# Side-chain changes in a minibinder against an HTH hxlR-type protein

The target is an HTH hxlR-type domain-containing protein.

Target sequence: MSTDIAAQLAEINSTRPVLEQVANKWSVLILTVLCTQPARFNAIKRRLDPITHKALTEALRRLERNGLLNRRVIASSPVAVEYSITPLGRTLQEPFVALVSWARQHGAAIEQAQVAYDERLAADEVV

Starting binder sequence: MSVIEELREFFEDEVLPVLQKGYSREEIKENFETYKGQGQVDDLLETIIVLYELLTSDKDEADYFTELVNEALEEYSEEEILEMFLEVINQ

The predicted pose of the binder on its target:
């Protein structure tokens, strides 16, 4: 029993650095955009409104450093930069779909729990 | 020195000369004007950052430029920063 818990905690702790890099709003949304087709910076930014230029730049660099997307300089006039998802990045599609599906199924229950919690705290403060 | 003054100086002294290793000053100016005329200032700013990063070979200096741009964006628009860069190019 305790060995099973210790093994589960060790697995979570060993994977935490990777989870921190990919399990966030901007990573999910950026890779979702790029799963459909390669895109320019402005096209990504418009899809993620109201993300700032700074936040998008930092997120793109992090995803590139982790091997989840590539950027490519297109020798055109004018010169252009384009982002595309890597095969490794595409492997996140299935986990993200599963998470979104879970959220869709249980979102109302979570919202009801939030309301109940907030109402309980308000009633306790009055009393 | 303000972040915008530091950014101007770094662009003039380091970024623009490095970009000129791959592109003439006139090509750089033409690219700026084309992107600006198309209202694609976010794409231009990102393109400058990426090209400098690829041409400089000095990761610390590339990271420094990106950090300066990001800090300047807390006070200035993309258009204002690019207009400042264009002023440097036109000197």
């Amino acid at each position: 029993m305790s060995t099973d818990i210790a093994a589960q905690l060790a697995e979570i702790n060993s994977t935490r650095p990777v989870l921190e890099q990919v399990a966030n709003k901007w990573s999910v949304l950026i890779l979702t955009v790029l799963c459909t087709q390669p895109a320019r910076f402005n096209a990504i930014k418009r899809r993620l409104d109201p993300i700032t230029h700074k936040a998008l730049t930092e997120a793109l660099r992090r995803l590139e450093r982790n091997g989840l997307l590539n950027r490519r300089v297109i020798a055109s006039s004018p010169v252009a930069v384009e982002y595309s998802i890597t095969p490794l990045g595409r492997t996140l599609q299935e986990p993200f779909v599963a998470l979104v599906s879970w959220a869709r199924q249980h979102g109302a229950a979570i919202e009801q729990a939030q309301v109940a919690y907030d109402e309980r705290l308000a009633a306790d403060e009055v009393v | 020195m303000s972040v915008i003054e530091e950014l101007r100086e770094f662009f003039e002294d380091e970024v623009l000369p490095v970009l000129q290793k791959g592109y003439s000053r006139e090509e750089i100016k033409e690219n700026f004007e084309t992107y600006k005329g198309q209202g694609q200032v976010d794409d231009l700013l990102e393109t400058i950052i990426v090209l400098y990063e690829l041409l400089t070979s000095d990761k610390d200096e590339a990271d420094y430029f990106t950090e300066l741009v990001n800090e300047a964006l807390e006070e200035y628009s993309e258009e204002e920063i690019l207009e400042m860069f264009l002023e440097v190019i036109n000197q």

All structures and binding effects described here are computational predictions, not measurements.

## 1. E46→R

Set against the starting binder, the current lead, E46→R is predicted to underperform. E46, on the binder's third helix, rests against target F41 and Y83 and hydrogen-bonds to Y83. Arginine leaves no reliable binding pose, perhaps because a long cation suits this site poorly.

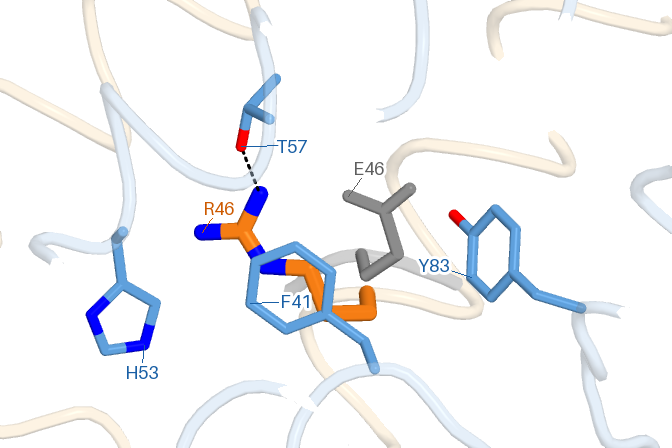
E46→R beside target F41, H53, T57 and Y83, with the old side chain gray, the new one orange and target residues blue. Dashes in these pictures mark polar contacts in a single prediction; the text goes by what most predictions agree on, which may be fewer bonds.

## 2. E46→K

With E46→K, predicted binding suffers greatly, and the binder's placement is again uncertain. Lysine cannot accept a hydrogen bond from target Y83 as glutamate can, and the target's many basic residues may repel it.

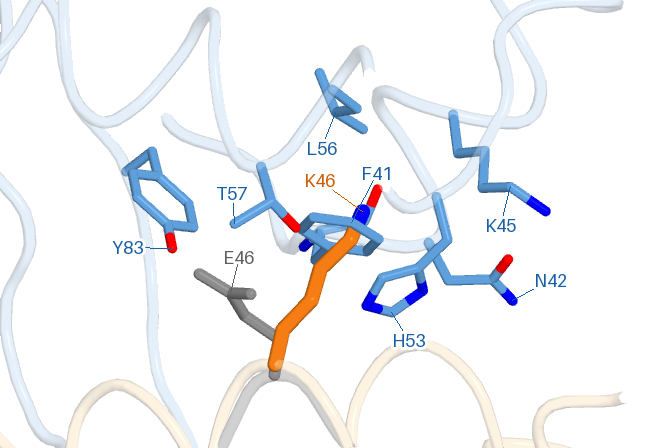
E46→K, laid onto the earlier pose, near target F41, H53 and Y83.

## 3. E78→Q

If E78→Q is made, the design is expected to roughly match the current lead. E78, on the binder's fifth helix, forms a salt bridge with target K45, whereas neutral glutamine only grazes K45 and H53. The bridge appears dispensable.

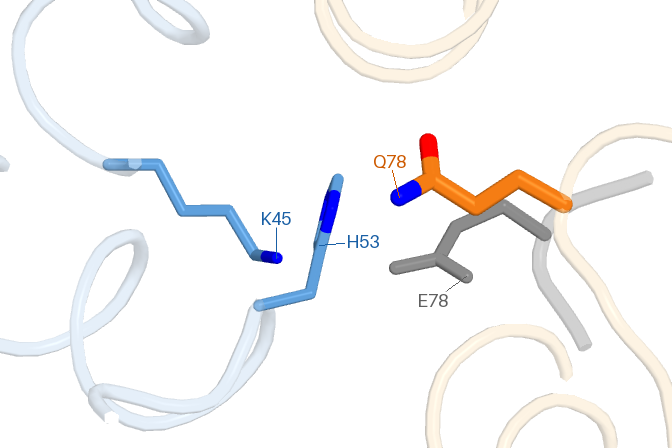
E78→Q near target K45 and H53.

## 4. N70→E

After N70→E, the binder is predicted to bind much as before. Both residues lie against target K54 from the binder's fourth helix. Glutamate also approaches the like charge of target E58, which may cancel any attraction to the lysine.

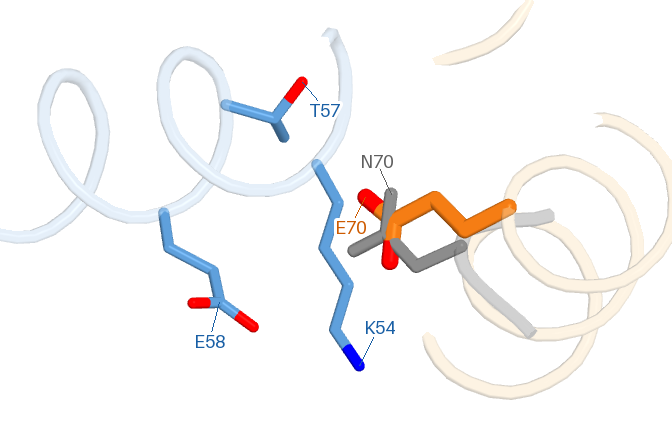
N70→E near target K54, T57 and E58.

## 5. E74→D

The design carrying E74→D stands about level with the current lead in predicted binding. E74, on the fourth helix, pairs with target K54, while the shorter aspartate makes no lasting contact. This salt bridge also seems to contribute little.

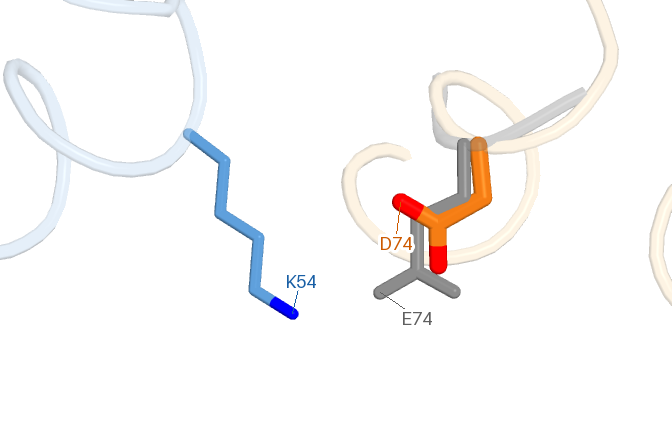
E74→D near target K54.

## 6. D42→F

As for D42→F, modelled binding is essentially unaffected. On the third helix, phenylalanine gives up aspartate's salt bridge to target K45, hydrogen bond to H53 and contact with F41, but lies against N42, K45 and H53. This packing, with a new hydrogen bond from binder N70 to target H53, may compensate.

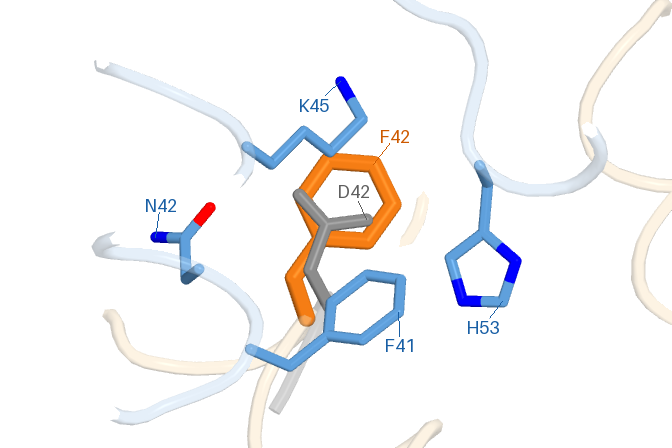
D42→F among target F41, N42, K45 and H53.

## 7. L73→G

Should L73→G go ahead, the design is predicted to bind about as well as the current lead. Glycine removes the fourth-helix side chain that leans on target H53, so that contact appears unnecessary.

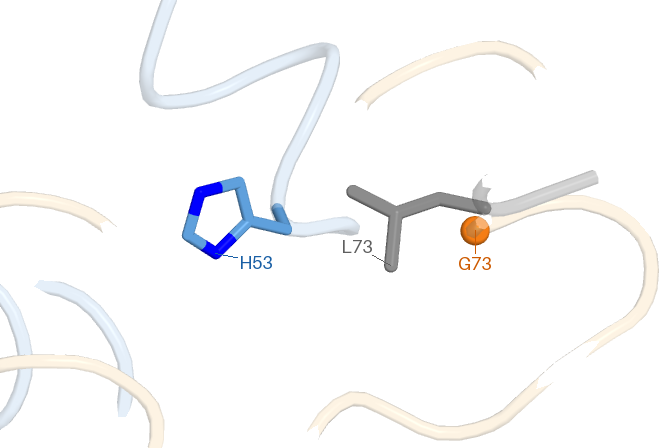
L73→G near target H53.

## 8. D43→I

After D43→I, the binder is expected to bind far more loosely, and no dependable pose emerges. D43, on the third helix, forms a salt bridge with target R40 and hydrogen-bonds to the backbone of F41 and N42. Isoleucine can do neither, and would plausibly leave those backbone groups without a partner.

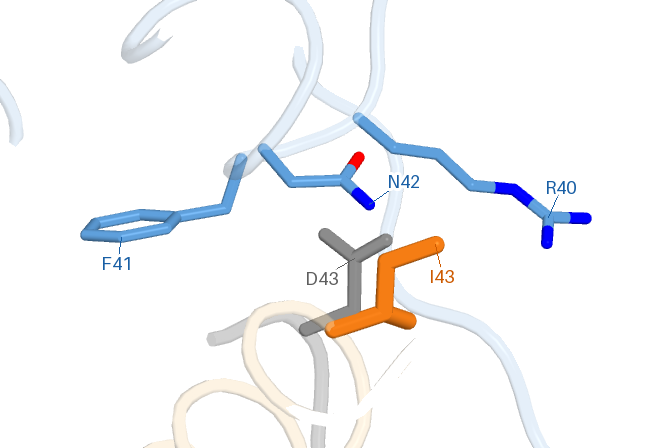
D43→I beside target R40, F41 and N42.

## 9. I49→G, L51→A and N70→A

Together, I49→G, L51→A and N70→A are predicted to underperform the current lead. The original residues respectively brush target R61, pack against V73 and lie on K54. The design has no trustworthy pose; lost packing or a glycine-weakened third helix could explain this, but no single change can be blamed.

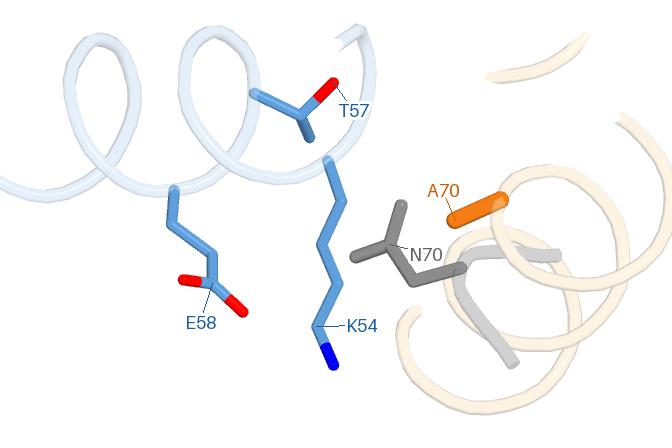
N70→A near target K54, T57 and E58.

## 10. D43→N

With D43→N, predicted binding improves, and this design becomes the current lead. Asparagine loses the salt bridge to target R40 but still packs there, keeps the backbone hydrogen bonds to F41 and N42, and adds one to the N42 side chain. Alongside the isoleucine result, this suggests that hydrogen bonding matters more here than charge.

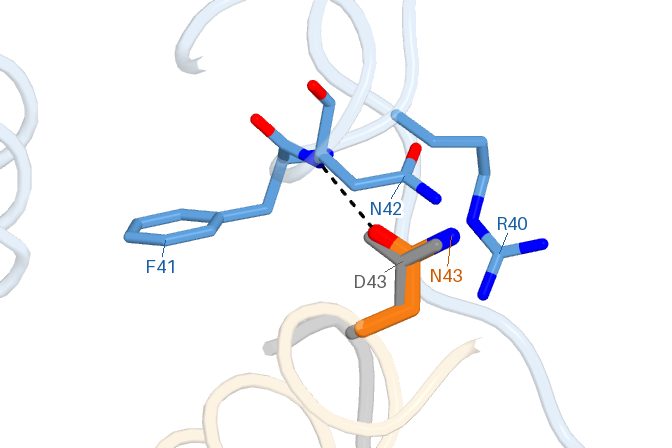
D43→N beside target R40, F41 and N42.

## 11. L51→K

If L51→K is made, the current lead is expected to remain much the better binder. L51, on the third helix, sits against target V73 and V79. With lysine the pose is unresolved, probably because a charge is costly to bury against these valines.

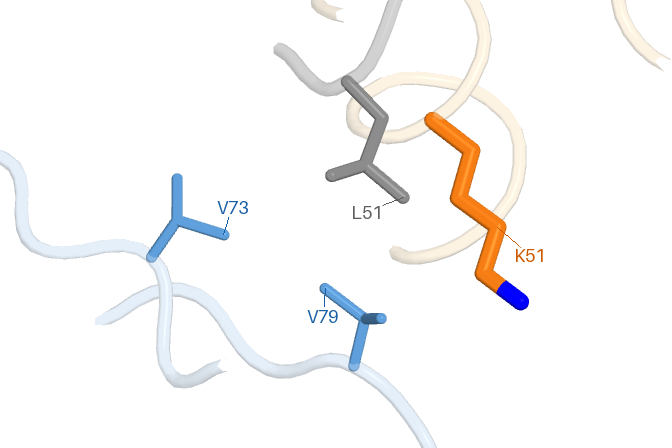
L51→K beside target V73 and V79.

## 12. E46→L, L54→N and E78→R

After E46→L, L54→N and E78→R, the binder is predicted to bind far more weakly, with no convincing pose. Leucine cannot keep the hydrogen bond to target Y83, asparagine replaces a nonpolar residue that skims V73, and arginine puts a like charge by K45. Their separate effects are unknown.

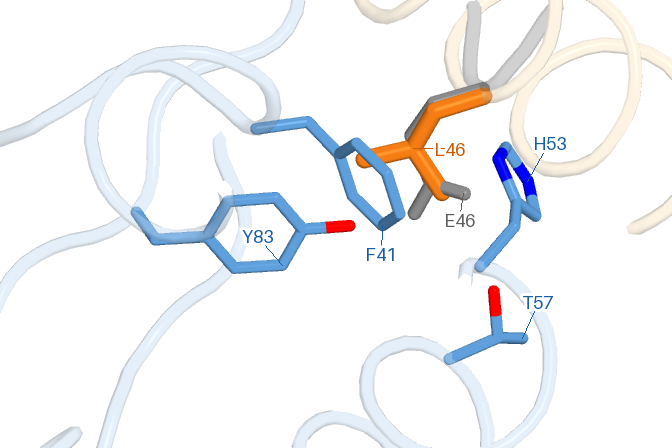
E46→L, laid onto the earlier pose, near target F41, H53, T57 and Y83.

## 13. Y35→D

Against the current lead, Y35→D falls far short in predicted binding. Y35, on the binder's second helix, covers target loop residues P78 and V79 and hydrogen-bonds to R40 and the V79 backbone. Aspartate yields no settled pose, presumably lacking the ring's reach and nonpolar surface.

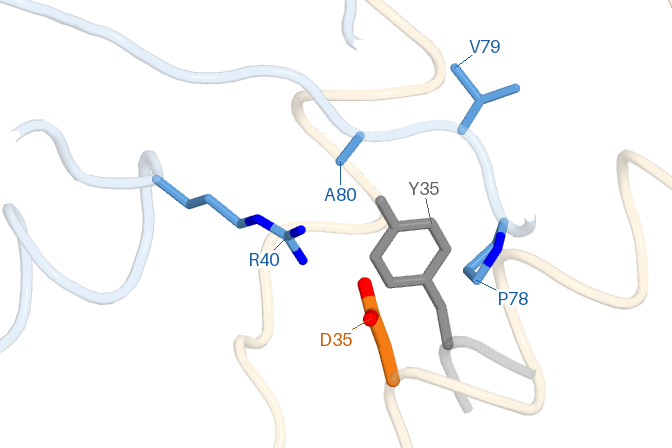
Y35→D near target R40, P78, V79 and A80.

## 14. N43→I, L73→I and E78→W

Under N43→I, L73→I and E78→W, modelled binding suffers severely and the binder cannot be placed reliably. The changes remove hydrogen bonding to target F41 and N42, reshape the side chain at H53 and abolish the charge pairing with K45. Isoleucine 43 is the main suspect, given design 8, though it is not isolated here.

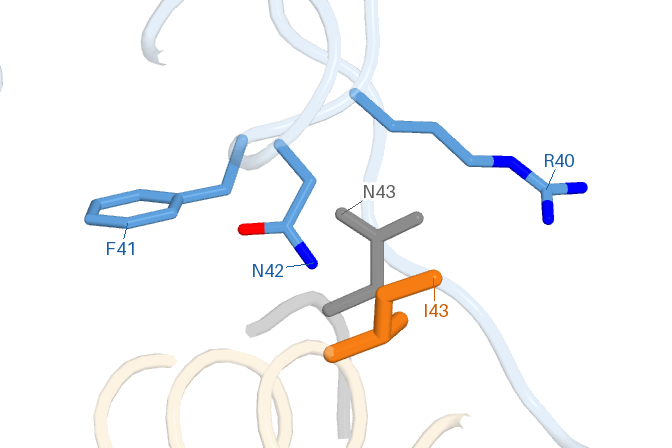
N43→I beside target R40, F41 and N42.

## 15. N70→F

If N70→F goes ahead, the current lead is predicted to be outperformed, so this design replaces it, retaining N43. Where asparagine lay only on target K54, the ring spreads across K54, T57 and E58, plausibly covering their aliphatic portions. Elsewhere, binder D42 gains packing against target K45, while binder T47 loses it against V79.

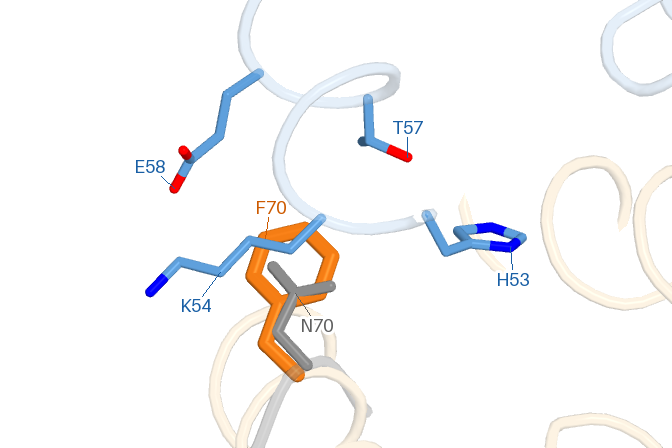
N70→F beside target H53, K54, T57 and E58.

## 16. L45→F

After L45→F, the binder is expected to bind about as before. Leucine, on the third helix, packs against target H53, which the larger ring only brushes. Other contacts shift, apparently without net benefit: binder E67 pairs with target K54, for example, while binder F70 leaves E58.

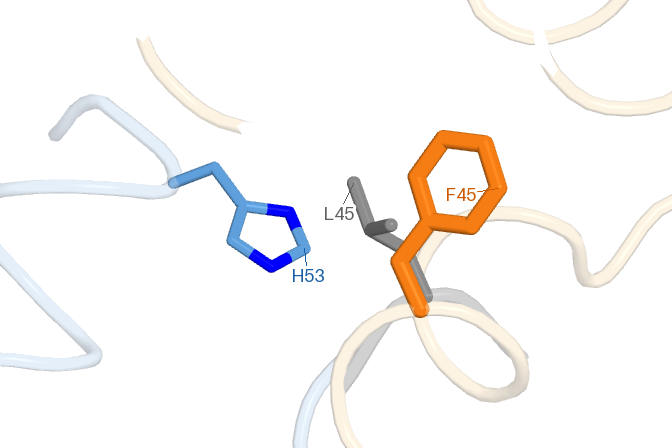
L45→F near target H53.

## 17. I28→L, E46→N and T47→M

The combination of I28→L, E46→N and T47→M is predicted to outperform the current lead, and all are carried forward. Position 28 makes no lasting target contact with either residue. N46 keeps glutamate's packing on target F41 and hydrogen bond to Y83, but drops the bond it had acquired to T57.

M47 reaches both target V79 and V81, where threonine met only V81, and binder L54 now packs against target V73. Fuller coverage of these valines is a plausible explanation, but the changes share the credit.

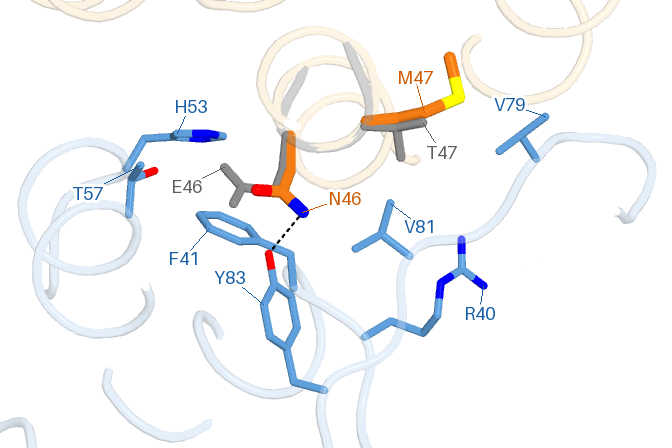
E46→N and T47→M near target F41, T57, V79, V81 and Y83.

## 18. T34→I, N43→Y and A62→S

With T34→I, N43→Y and A62→S, predicted binding suffers greatly. Position 34 still rests on target P78, and position 62 still grazes R61. Y43 reaches target V81 and its backbone but abandons the hydrogen bonds to F41 and N42, and binder Y35 loses its bond to target R40. That disruption may be responsible, although the tyrosine is not tested alone.

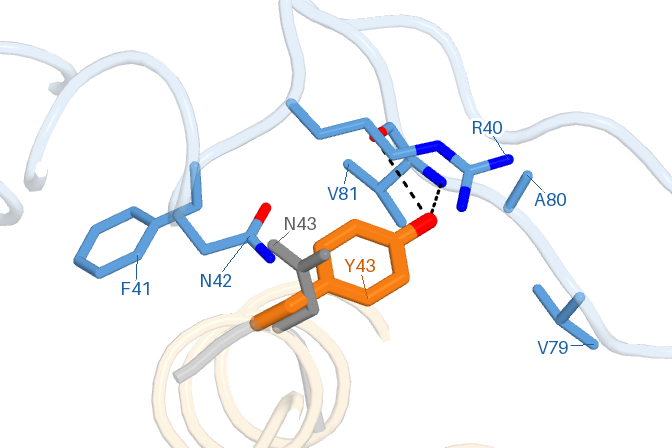
N43→Y among target R40, F41, N42 and V81.

## 19. Y35→A

If Y35→A is made, the current lead is expected to remain the better binder. Alanine only just reaches target P78 and loses the hydrogen bonds to R40 and the V79 backbone; binder L51 and L54 also lose packing on the valines. As with aspartate, the missing ring seems to matter.

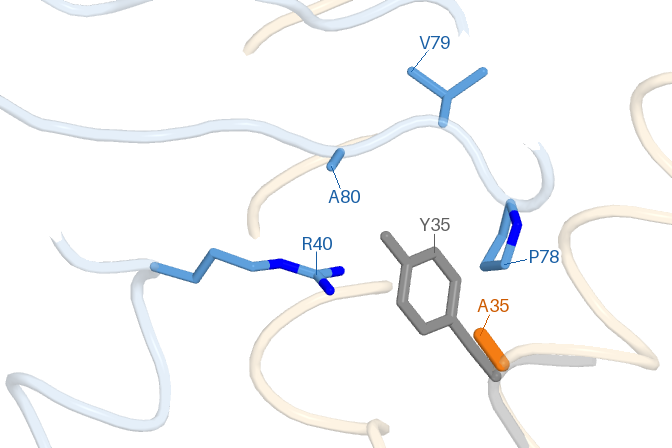
Y35→A near target R40, P78, V79 and A80.

## The final design

Design 17 is the best overall, carrying I28→L, D43→N, E46→N, T47→M and N70→F. It is predicted to bind far better than the starting binder, with a confidently modelled interface.

Final sequence: MSVIEELREFFEDEVLPVLQKGYSREELKENFETYKGQGQVDNLLNMIIVLYELLTSDKDEADYFTELVFEALEEYSEEEILEMFLEVINQ

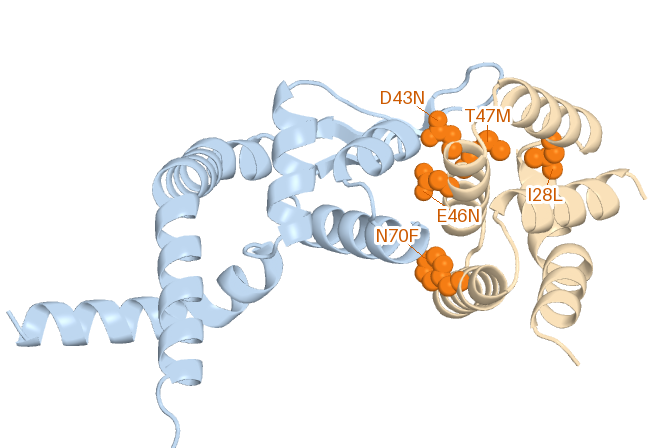
The final complex, with the target pale blue, the binder pale orange and side chains that differ from the start as orange spheres.

## What the target wants from a binder

The predictions favor a compact hydrogen-bonding residue at binder position 43, preferably asparagine, facing the backbone of target F41 and N42. They favor tyrosine at 35, spanning target R40 and the P78–V79 loop, and a hydrogen-bond partner for target Y83 at 46, either glutamate or asparagine.

Nonpolar packing appears to supply much of the rest: L51, with M47, V50 and L54, covers the target's valines, and F70 lies across target K54, T57 and E58. The salt bridges from binder positions 42, 74 and 78 each seem expendable, while those from E53 and D63 to the target's arginines remain untested.

The predictions argue against positive charge at binder positions 46 and 51, isoleucine and probably tyrosine at 43, and replacing the ring at 35 with a short side chain.